Designing a minibinder against an archaeal acylphosphatase

The target is an acylphosphatase from Euryarchaeota, possibly one domain of the protein: MEEHREEWETPLPGGAPAAQGSMVKTIEIRISGKVQRVGMRNCIRTLAGRLNIRGEVMNLPDGTVYALATGDPIVLEKFVSMIYSCPRAVIRDLDIRDHRLLTFPDFQVKRIE

The starting design is a minibinder of 70 residues: QSFPDLLLEQWRVYMRRLREAQRRGASKKELDAIREEDKREFKERARAAGFEEELDSPRGRELIDIMFSQ

Folding the sequences together gives this model.
């Protein structure tokens, strides 16, 4: 049994059932720049839907966009890369941090209460 | 080097080629050809690296499709 394959074959916790073992992780994304009121949250939701990434995205009062994203680690790399392609947004900084695993039923645009 | 790491490497090459072709105004047919060529290159590299089992697995096929989709 080959060890270097374990990570990507671990079953998805709480998400869509995998045909064979798969793994997921959750990342926390903070985006600064001209990123609010330019359609960025909808762009991110659309990208997430295309890539089967679960999570949420919201505008924060400090002018940043904040997201939590759960998915396959290499698919998350594609997801993050595609965020830079969102039209009208001007990203000054994009910060990614590992987060404890969270499960989500879909990917939603949320509001801070 | 793992199978997912090798896949990610090829995907980055594919993205660079795709974006350059898009800037040149490449047709959909040309963009599709780039995608298929980069998938083929990945599969050749993966076999050479000993990942035949991963290539044939349901999860391996799914990851390839996700990474090379538009």
């Amino acid at each position: 049994m080959e060890e270097h394959r374990e990570e990507w074959e671990t079953p998805l916790p709480g998400g869509a059932p995998a045909a064979q073992g798969s793994m997921v992780k959750t990342i926390e994304i903070r985006i600064s720049g001209k990123v609010q009121r330019v359609g960025m949250r909808n762009c991110i939701r659309t990208l997430a839907g295309r890539l089967n990434i679960r999570g949420e995205v919201m505008n924060l009062p400090d002018g940043t966009v904040y997201a939590l994203a759960t998915g396959d680690p290499i698919v998350l790399e594609k997801f993050v890369s595609m965020i830079y392609s969102c039209p009208r947004a001007v990203i000054r900084d994009l910060d990614i941090r590992d987060h404890r695993l969270l499960t989500f039923p879909d990917f939603q645009v949320k509001r801070i209460e | 080097q793992s199978f997912p790491d090798l896949l990610l490497e090829q995907w980055r090459v594919y993205m660079r080629r795709l974006r350059e072709a898009q800037r040149r105004g490449a047709s959909k047919k040309e963009l599709d050809a780039i995608r298929e060529e980069d998938k083929r290159e990945f599969k050749e590299r993966a076999r050479a690296a000993g990942f035949e089992e991963e290539l044939d697995s349901p999860r391996g096929r799914e990851l390839i499709d996700i990474m090379f989709s538009q």

Every structure and binding outcome here is a computational prediction, and none comes from an assay.

Which word fits the binding of a variant with the binder substitutions P4G and Y14F: stronger or weaker?

Result: Stronger than the starting design, by prediction, so this variant becomes the incumbent, the design to build on and compare against. Binder P4, in helix 1, rests against target W8 and I74, whereas G4 only grazes I74. Position 14 has no lasting contact in either form. Binder L7 and M67 also lose their packing on target I74 and V75, respectively, so the contacts do not explain the gain.

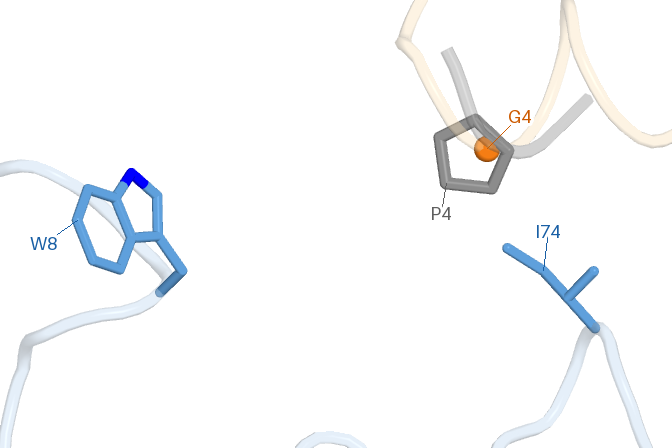
P4G beside target W8 and I74, with the old side chain gray, the new one orange and target residues blue. Throughout, dashed lines are the polar contacts of just the one model drawn; the discussion ignores those that don't recur across predictions.

How would you characterise the impact of R59L and E62A on the bound state?

Result: The modelled bound state is greatly destabilised, and the incumbent stays. Binder R59, in helix 4, lies against target M23 and forms a salt bridge with D72. The variant docks differently, with L59 against target E28, R30 and R97, and the previously free position 62 brushing target R30. Leucine cannot pair with a carboxylate, which may release the original pose.

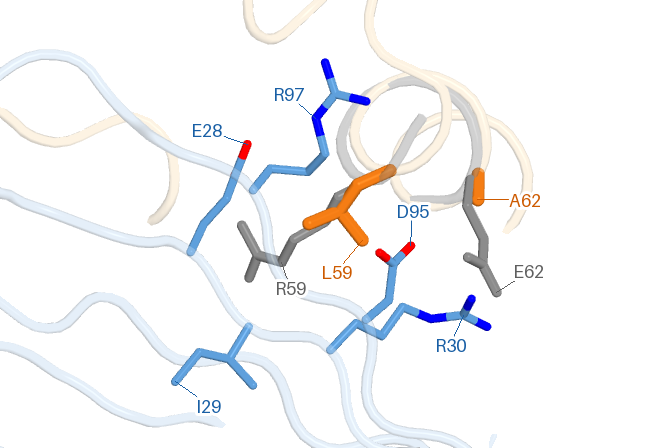
R59L and E62A near target E28, R30 and R97, with the old binder laid onto the new pose.

What do G4K, W11Y, M67F and S69P do to affinity for the target?

Result: They sharply reduce predicted affinity and are dropped. In the incumbent, G4 skims target I74, W11 covers target K78 and S81, M67 meets target I74 and K78, and the backbone of loop residue S69 hydrogen-bonds to K78. The variant cannot be placed reliably, perhaps because three partners of that lysine change together.

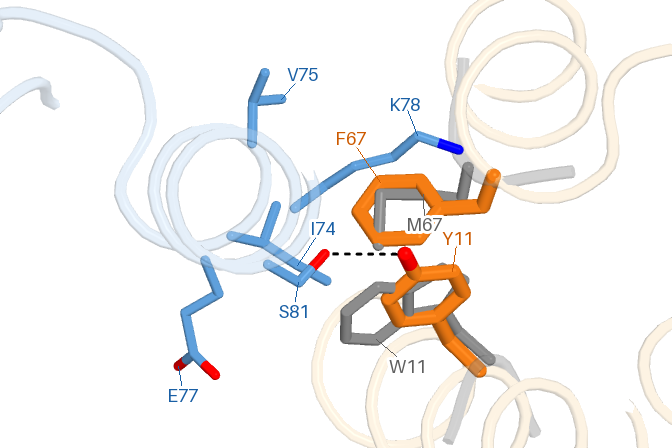
W11Y and M67F with target I74, V75, E77, K78 and S81.

Should L7A with L8V be considered a gain-of-binding variant?

Result: No, it is predicted to lose binding heavily, and the incumbent stands. In binder helix 1, L8 sits against target I74 and E77, while L7 just reaches I74. No dependable pose emerges for the variant. The shorter side chains plausibly leave the hydrophobic I74 poorly covered, and valine also suits a helix less well than leucine.

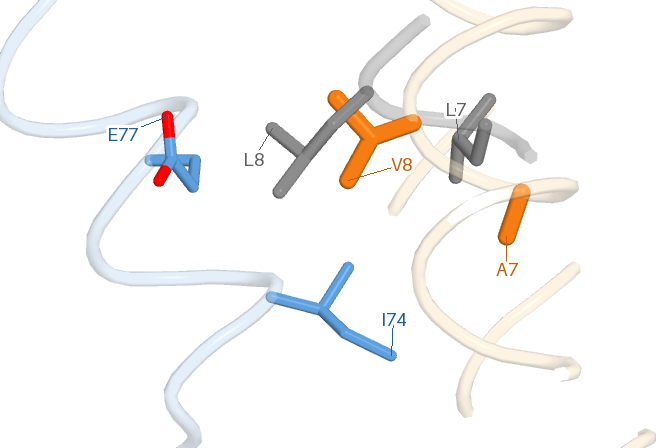
L7A and L8V beside target I74 and E77.

Is binding stronger or weaker with K43R, E52Q, L55M and E62S?

Result: Predicted binding is stronger, and all four substitutions enter the incumbent. Binder position 43 is in helix 2, positions 52 and 55 are in helix 3, and position 62 is in helix 4. None touches the target consistently before or after. The pose shifts and the binder sheds two negative charges, but no direct contact accounts for the improvement.

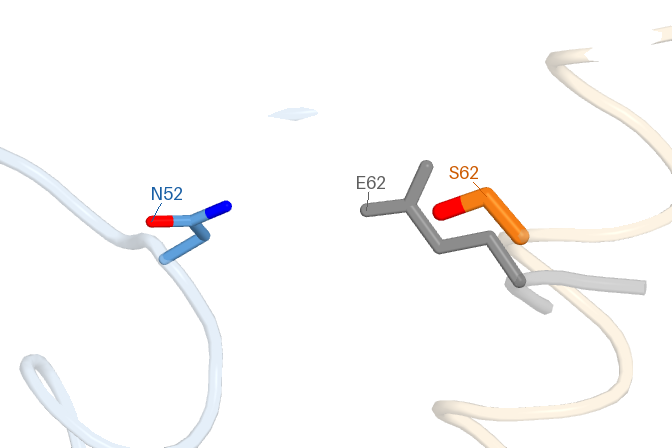
E62S with target N52.

What is the impact of W11S and M67Q on the bound state?

Result: It is strongly destabilised in the model, so neither is kept. Binder S11 gives up the tryptophan's packing on target K78 and S81. Binder Q67 still meets target I74 and adds a hydrogen bond to its backbone, but holds K78 only through a backbone hydrogen bond. In the shifted pose, binder I66 loses its bond to K78. The new polar contact seems a poor trade for nonpolar cover around the lysine.

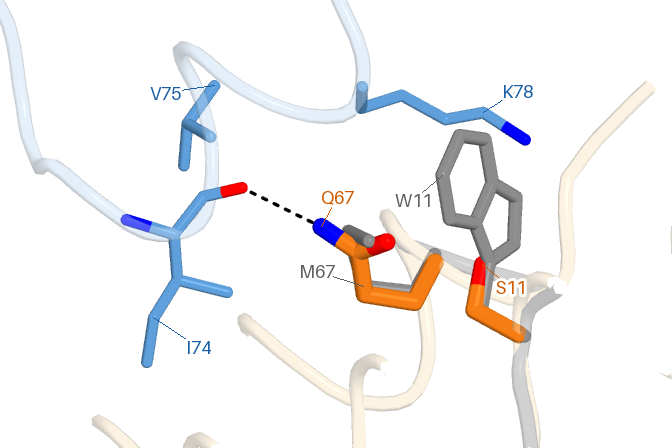
W11S and M67Q near target I74, V75 and K78, with the old binder laid onto the new pose.

What happens to affinity with M67F and S69W?

Result: Computed affinity falls steeply, and the incumbent remains. Binder F67 keeps the methionine's contacts and adds target V75, but W69 loses the backbone hydrogen bond to target K78 and only brushes R50. As the pose moves, binder W11 gains target M82, while binder R12 loses its salt bridge to target E77. Extra packing apparently cannot replace those polar links.

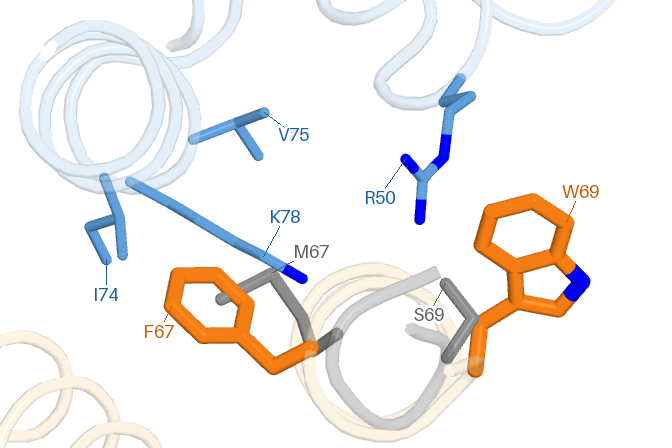
M67F and S69W with target R50, I74, V75 and K78.

Does W11Y with I66Y count as a gain-of-binding variant?

Result: No, a large loss of binding is predicted, and it is set aside. Binder W11 normally leans on target K78 and S81, while I66 touches target V75 and bonds to K78 through its backbone. The variant has no trustworthy pose. Tyrosine may be too small for the first site or too bulky for the second.

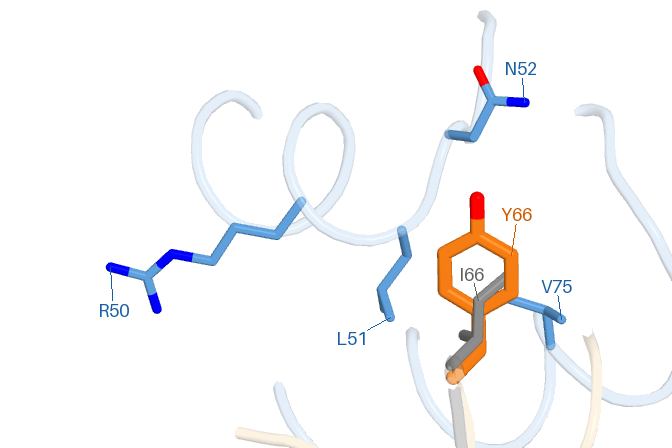
I66Y with target R50, L51, N52 and V75.

Stronger or weaker: which describes binding after F3K, R12E, R19H and E54A?

Result: Far weaker, by prediction, so the incumbent holds. Binder F3 and E54 have no persistent contacts at this stage, and R19 lightly touches target S81 and S85. Binder R12 forms a salt bridge with target E77, so reversing its charge could create repulsion. That remains a guess, since the variant's placement is uncertain.

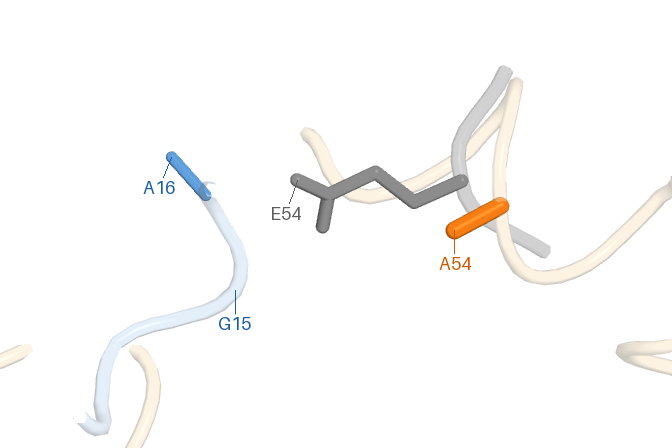
E54A near target G15 and A16, with the variant laid onto the earlier design's pose.

How do Q10N and Q70P affect the bound state?

Result: The modelled bound state is stabilised, making this the new incumbent. Binder position 10, in helix 1, stays free of steady contacts. At the binder's C-terminus, Q70 only skims target R50 and K78, whereas P70 hydrogen-bonds to R50 through its backbone. The pose also shifts, bringing binder E54, S57 and L63 into contact with target W8. Proline may steady the tail, although its effect is not isolated.

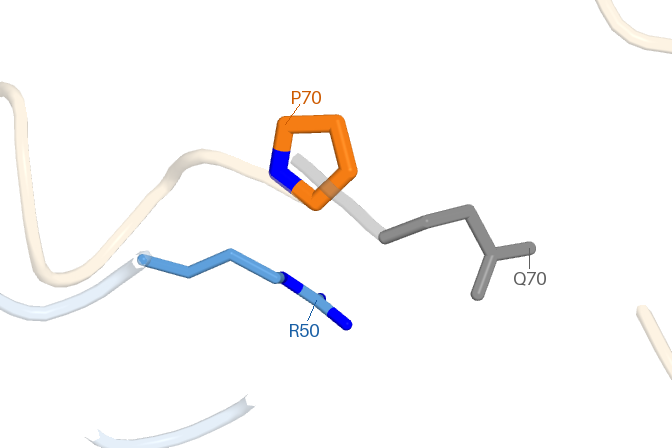
Q70P beside target R50.

What do R59E and L63Q do to affinity?

Result: They greatly reduce predicted affinity and are discarded. Binder R59 lies against target W8 and M23, bonds to the W8 backbone and pairs with D72; E59 does none of this. Binder Q63 trades the leucine's packing on target W8 and I74 for contact and a hydrogen bond with D72. The pose shifts, and binder F3, E54 and S57 all leave W8. Charge repulsion and lost nonpolar cover are both plausible causes.

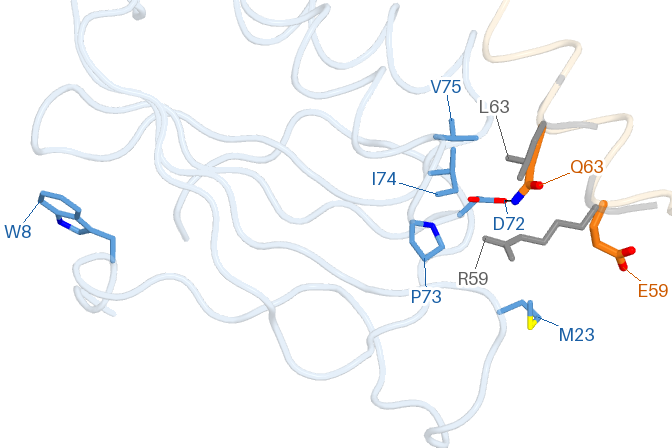
R59E and L63Q with target W8, M23, D72 and I74.

Should L8N with R59F be called a gain-of-binding variant?

Result: No, it is expected to bind far more weakly, and the incumbent is unchanged. No reliable pose is found. Asparagine puts a polar group where binder L8 meets target I74 and E77, and phenylalanine cannot reproduce the salt bridge from binder R59 to target D72. Either could be responsible.

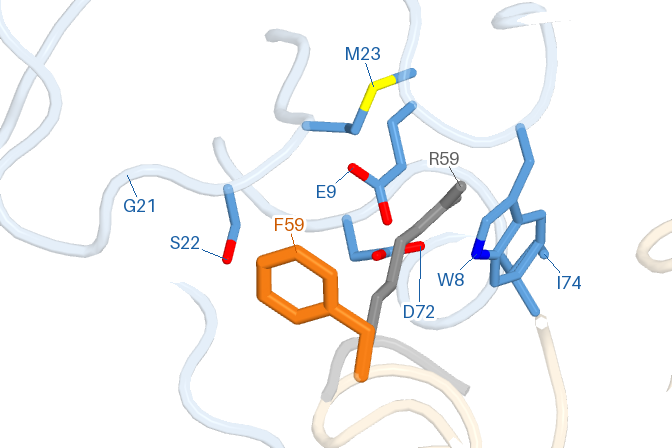
R59F near target W8, M23, D72 and I74, with the variant laid onto the earlier design's pose.

Which word suits binding with L63W and M67E: stronger or weaker?

Result: Much weaker in the prediction, so both are rejected. In binder helix 4, L63 spans target W8 and I74, and M67 spans target I74 and K78. The variant's pose is unresolved, but tryptophan could crowd the first site, and glutamate would bring a charge against the hydrophobic I74.

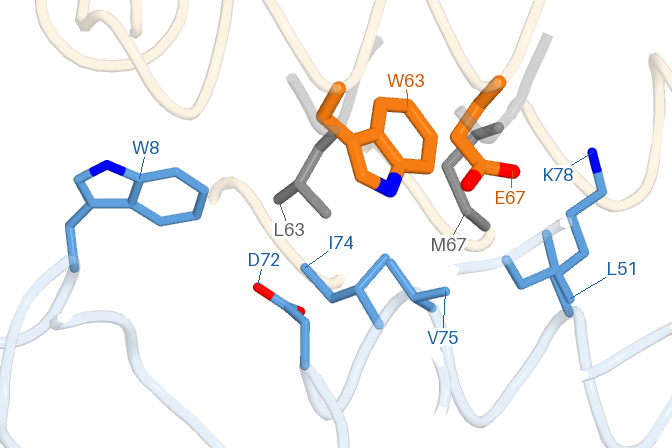
L63W and M67E near target W8, I74 and K78, with the variant laid onto the earlier design's pose.

How would you describe the effect of F3I and E54V on the bound state?

Result: It is predicted to be severely destabilised, and the incumbent stays. Both binder positions still touch target W8, and I3 adds packing and a backbone hydrogen bond with target E7. Binder S2, L7 and F51 gain contacts along the same target stretch, while binder S57 loses its hydrogen bond to W8. These contacts do not readily explain so large a loss.

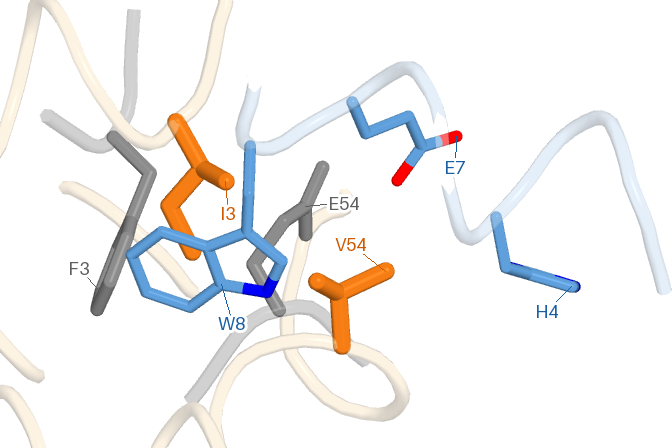
F3I and E54V with target H4, E7 and W8.

Where does affinity go with F3I, E54A, L63P and M67A?

Result: Computed affinity drops a long way, and none is carried forward. Binder F3, E54 and L63 surround target W8, while L63 and M67 cover target I74. The variant cannot be positioned with confidence. Smaller side chains probably thin both patches, and proline may disrupt helix 4.

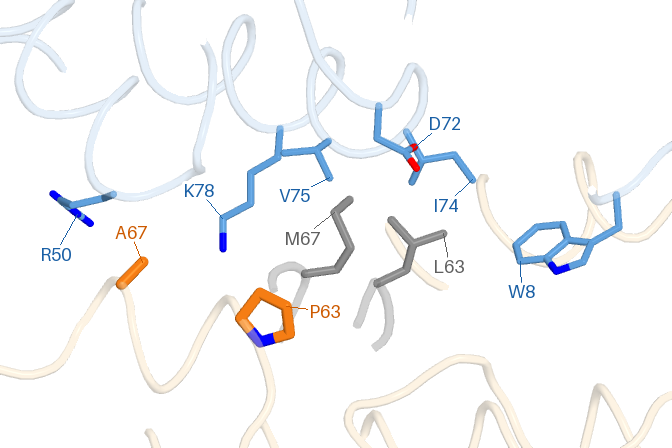
L63P and M67A near target W8, I74 and K78, with the variant laid onto the earlier design's pose.

Is F3V with M67E a gain-of-binding variant?

Result: No, modelled binding is far weaker, and the incumbent is retained. Valine removes the aromatic ring that binder F3 sets against target W8, and glutamate replaces the methionine lying on target I74 and K78. With no credible pose to inspect, poorer nonpolar packing is only an inference.

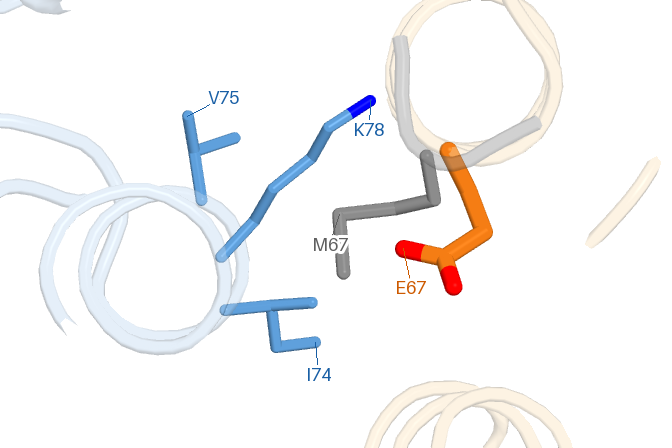
M67E near target I74, V75 and K78, with the variant laid onto the earlier design's pose.

Do R59Y and I66Y make binding stronger or weaker?

Result: Far weaker, as computed, so neither is adopted. Binder Y59 touches target P17, Q20 and D72, with a hydrogen bond to D72 replacing the salt bridge. Binder Y66 keeps its backbone bond to target K78 but leaves V75 for target G15, A16 and P17. In the shifted pose, binder positions 3, 54, 57 and 59 all lose target W8, which the new contacts apparently cannot offset.

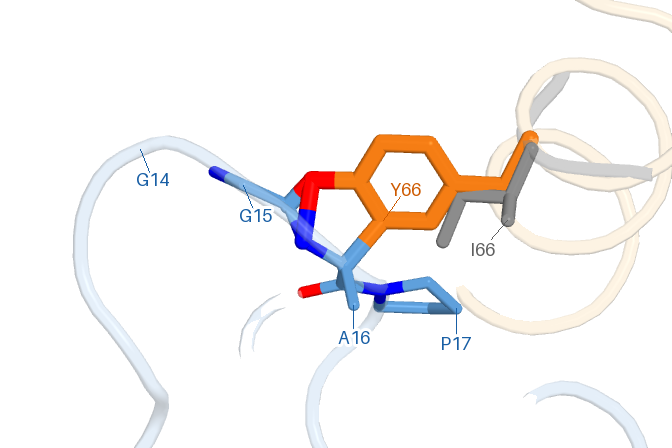
I66Y near target G14, G15, A16 and P17, with the old binder laid onto the new pose.

What becomes of the bound state with S57V and R59K?

Result: It is greatly destabilised in the prediction, and the incumbent stands. The variant yields no convincing pose. Valine lacks the hydroxyl of binder loop residue S57, which hydrogen-bonds to target W8. Lysine keeps the charge of binder R59 but lacks its flat guanidinium group, which may help it engage target W8 and D72 together.

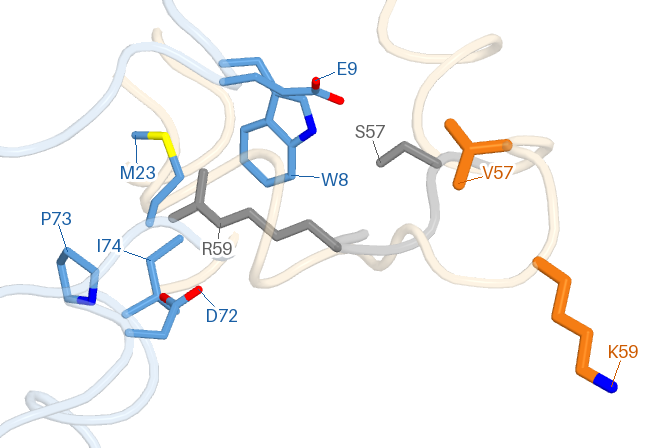
S57V and R59K near target W8, M23 and D72, with the variant laid onto the earlier design's pose.

The best design overall carries P4G, Q10N, Y14F, K43R, E52Q, L55M, E62S and Q70P. It is predicted to bind far better than the starting design, and its interface is modelled with confidence.

Its sequence is: QSFGDLLLENWRVFMRRLREAQRRGASKKELDAIREEDKREFRERARAAGFQEEMDSPRGRSLIDIMFSP

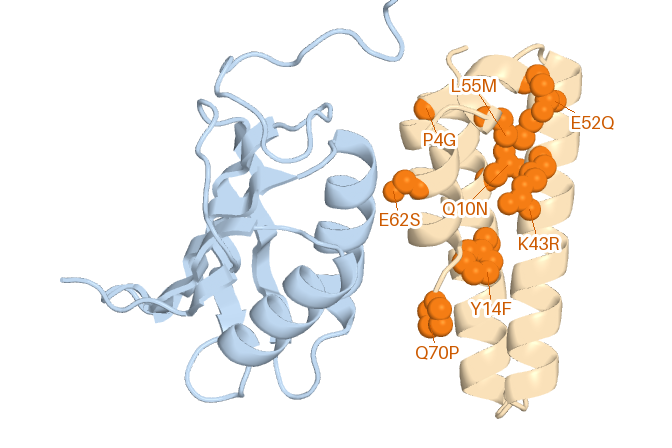
The whole final complex, with the target pale blue, the binder pale orange and side chains that differ from the start as orange spheres.

The predictions favor a binder that covers the target helix around I74, V75 and K78 with nonpolar side chains: leucine at binder positions 8 and 63, tryptophan at 11, isoleucine at 66 and methionine at 67. They also favor arginine at binder positions 12 and 59, paired with target E77 and D72, respectively. Target W8 provides another anchor, surrounded by binder F3, E54, S57, R59 and L63. Hydrogen bonds complete the interface, from binder R19 to target S81 and from the binder's C-terminal backbone to target K78 and R50.

Every variant changes several residues, so these individual preferences are inferences. Taken together, the predictions argue against acidic residues facing target D72 or E77, against smaller, polar or bulkier replacements in the nonpolar patch, and against trading the salt bridges for extra packing. They favor keeping the central contacts intact and making substitutions at the rim of the interface or away from it.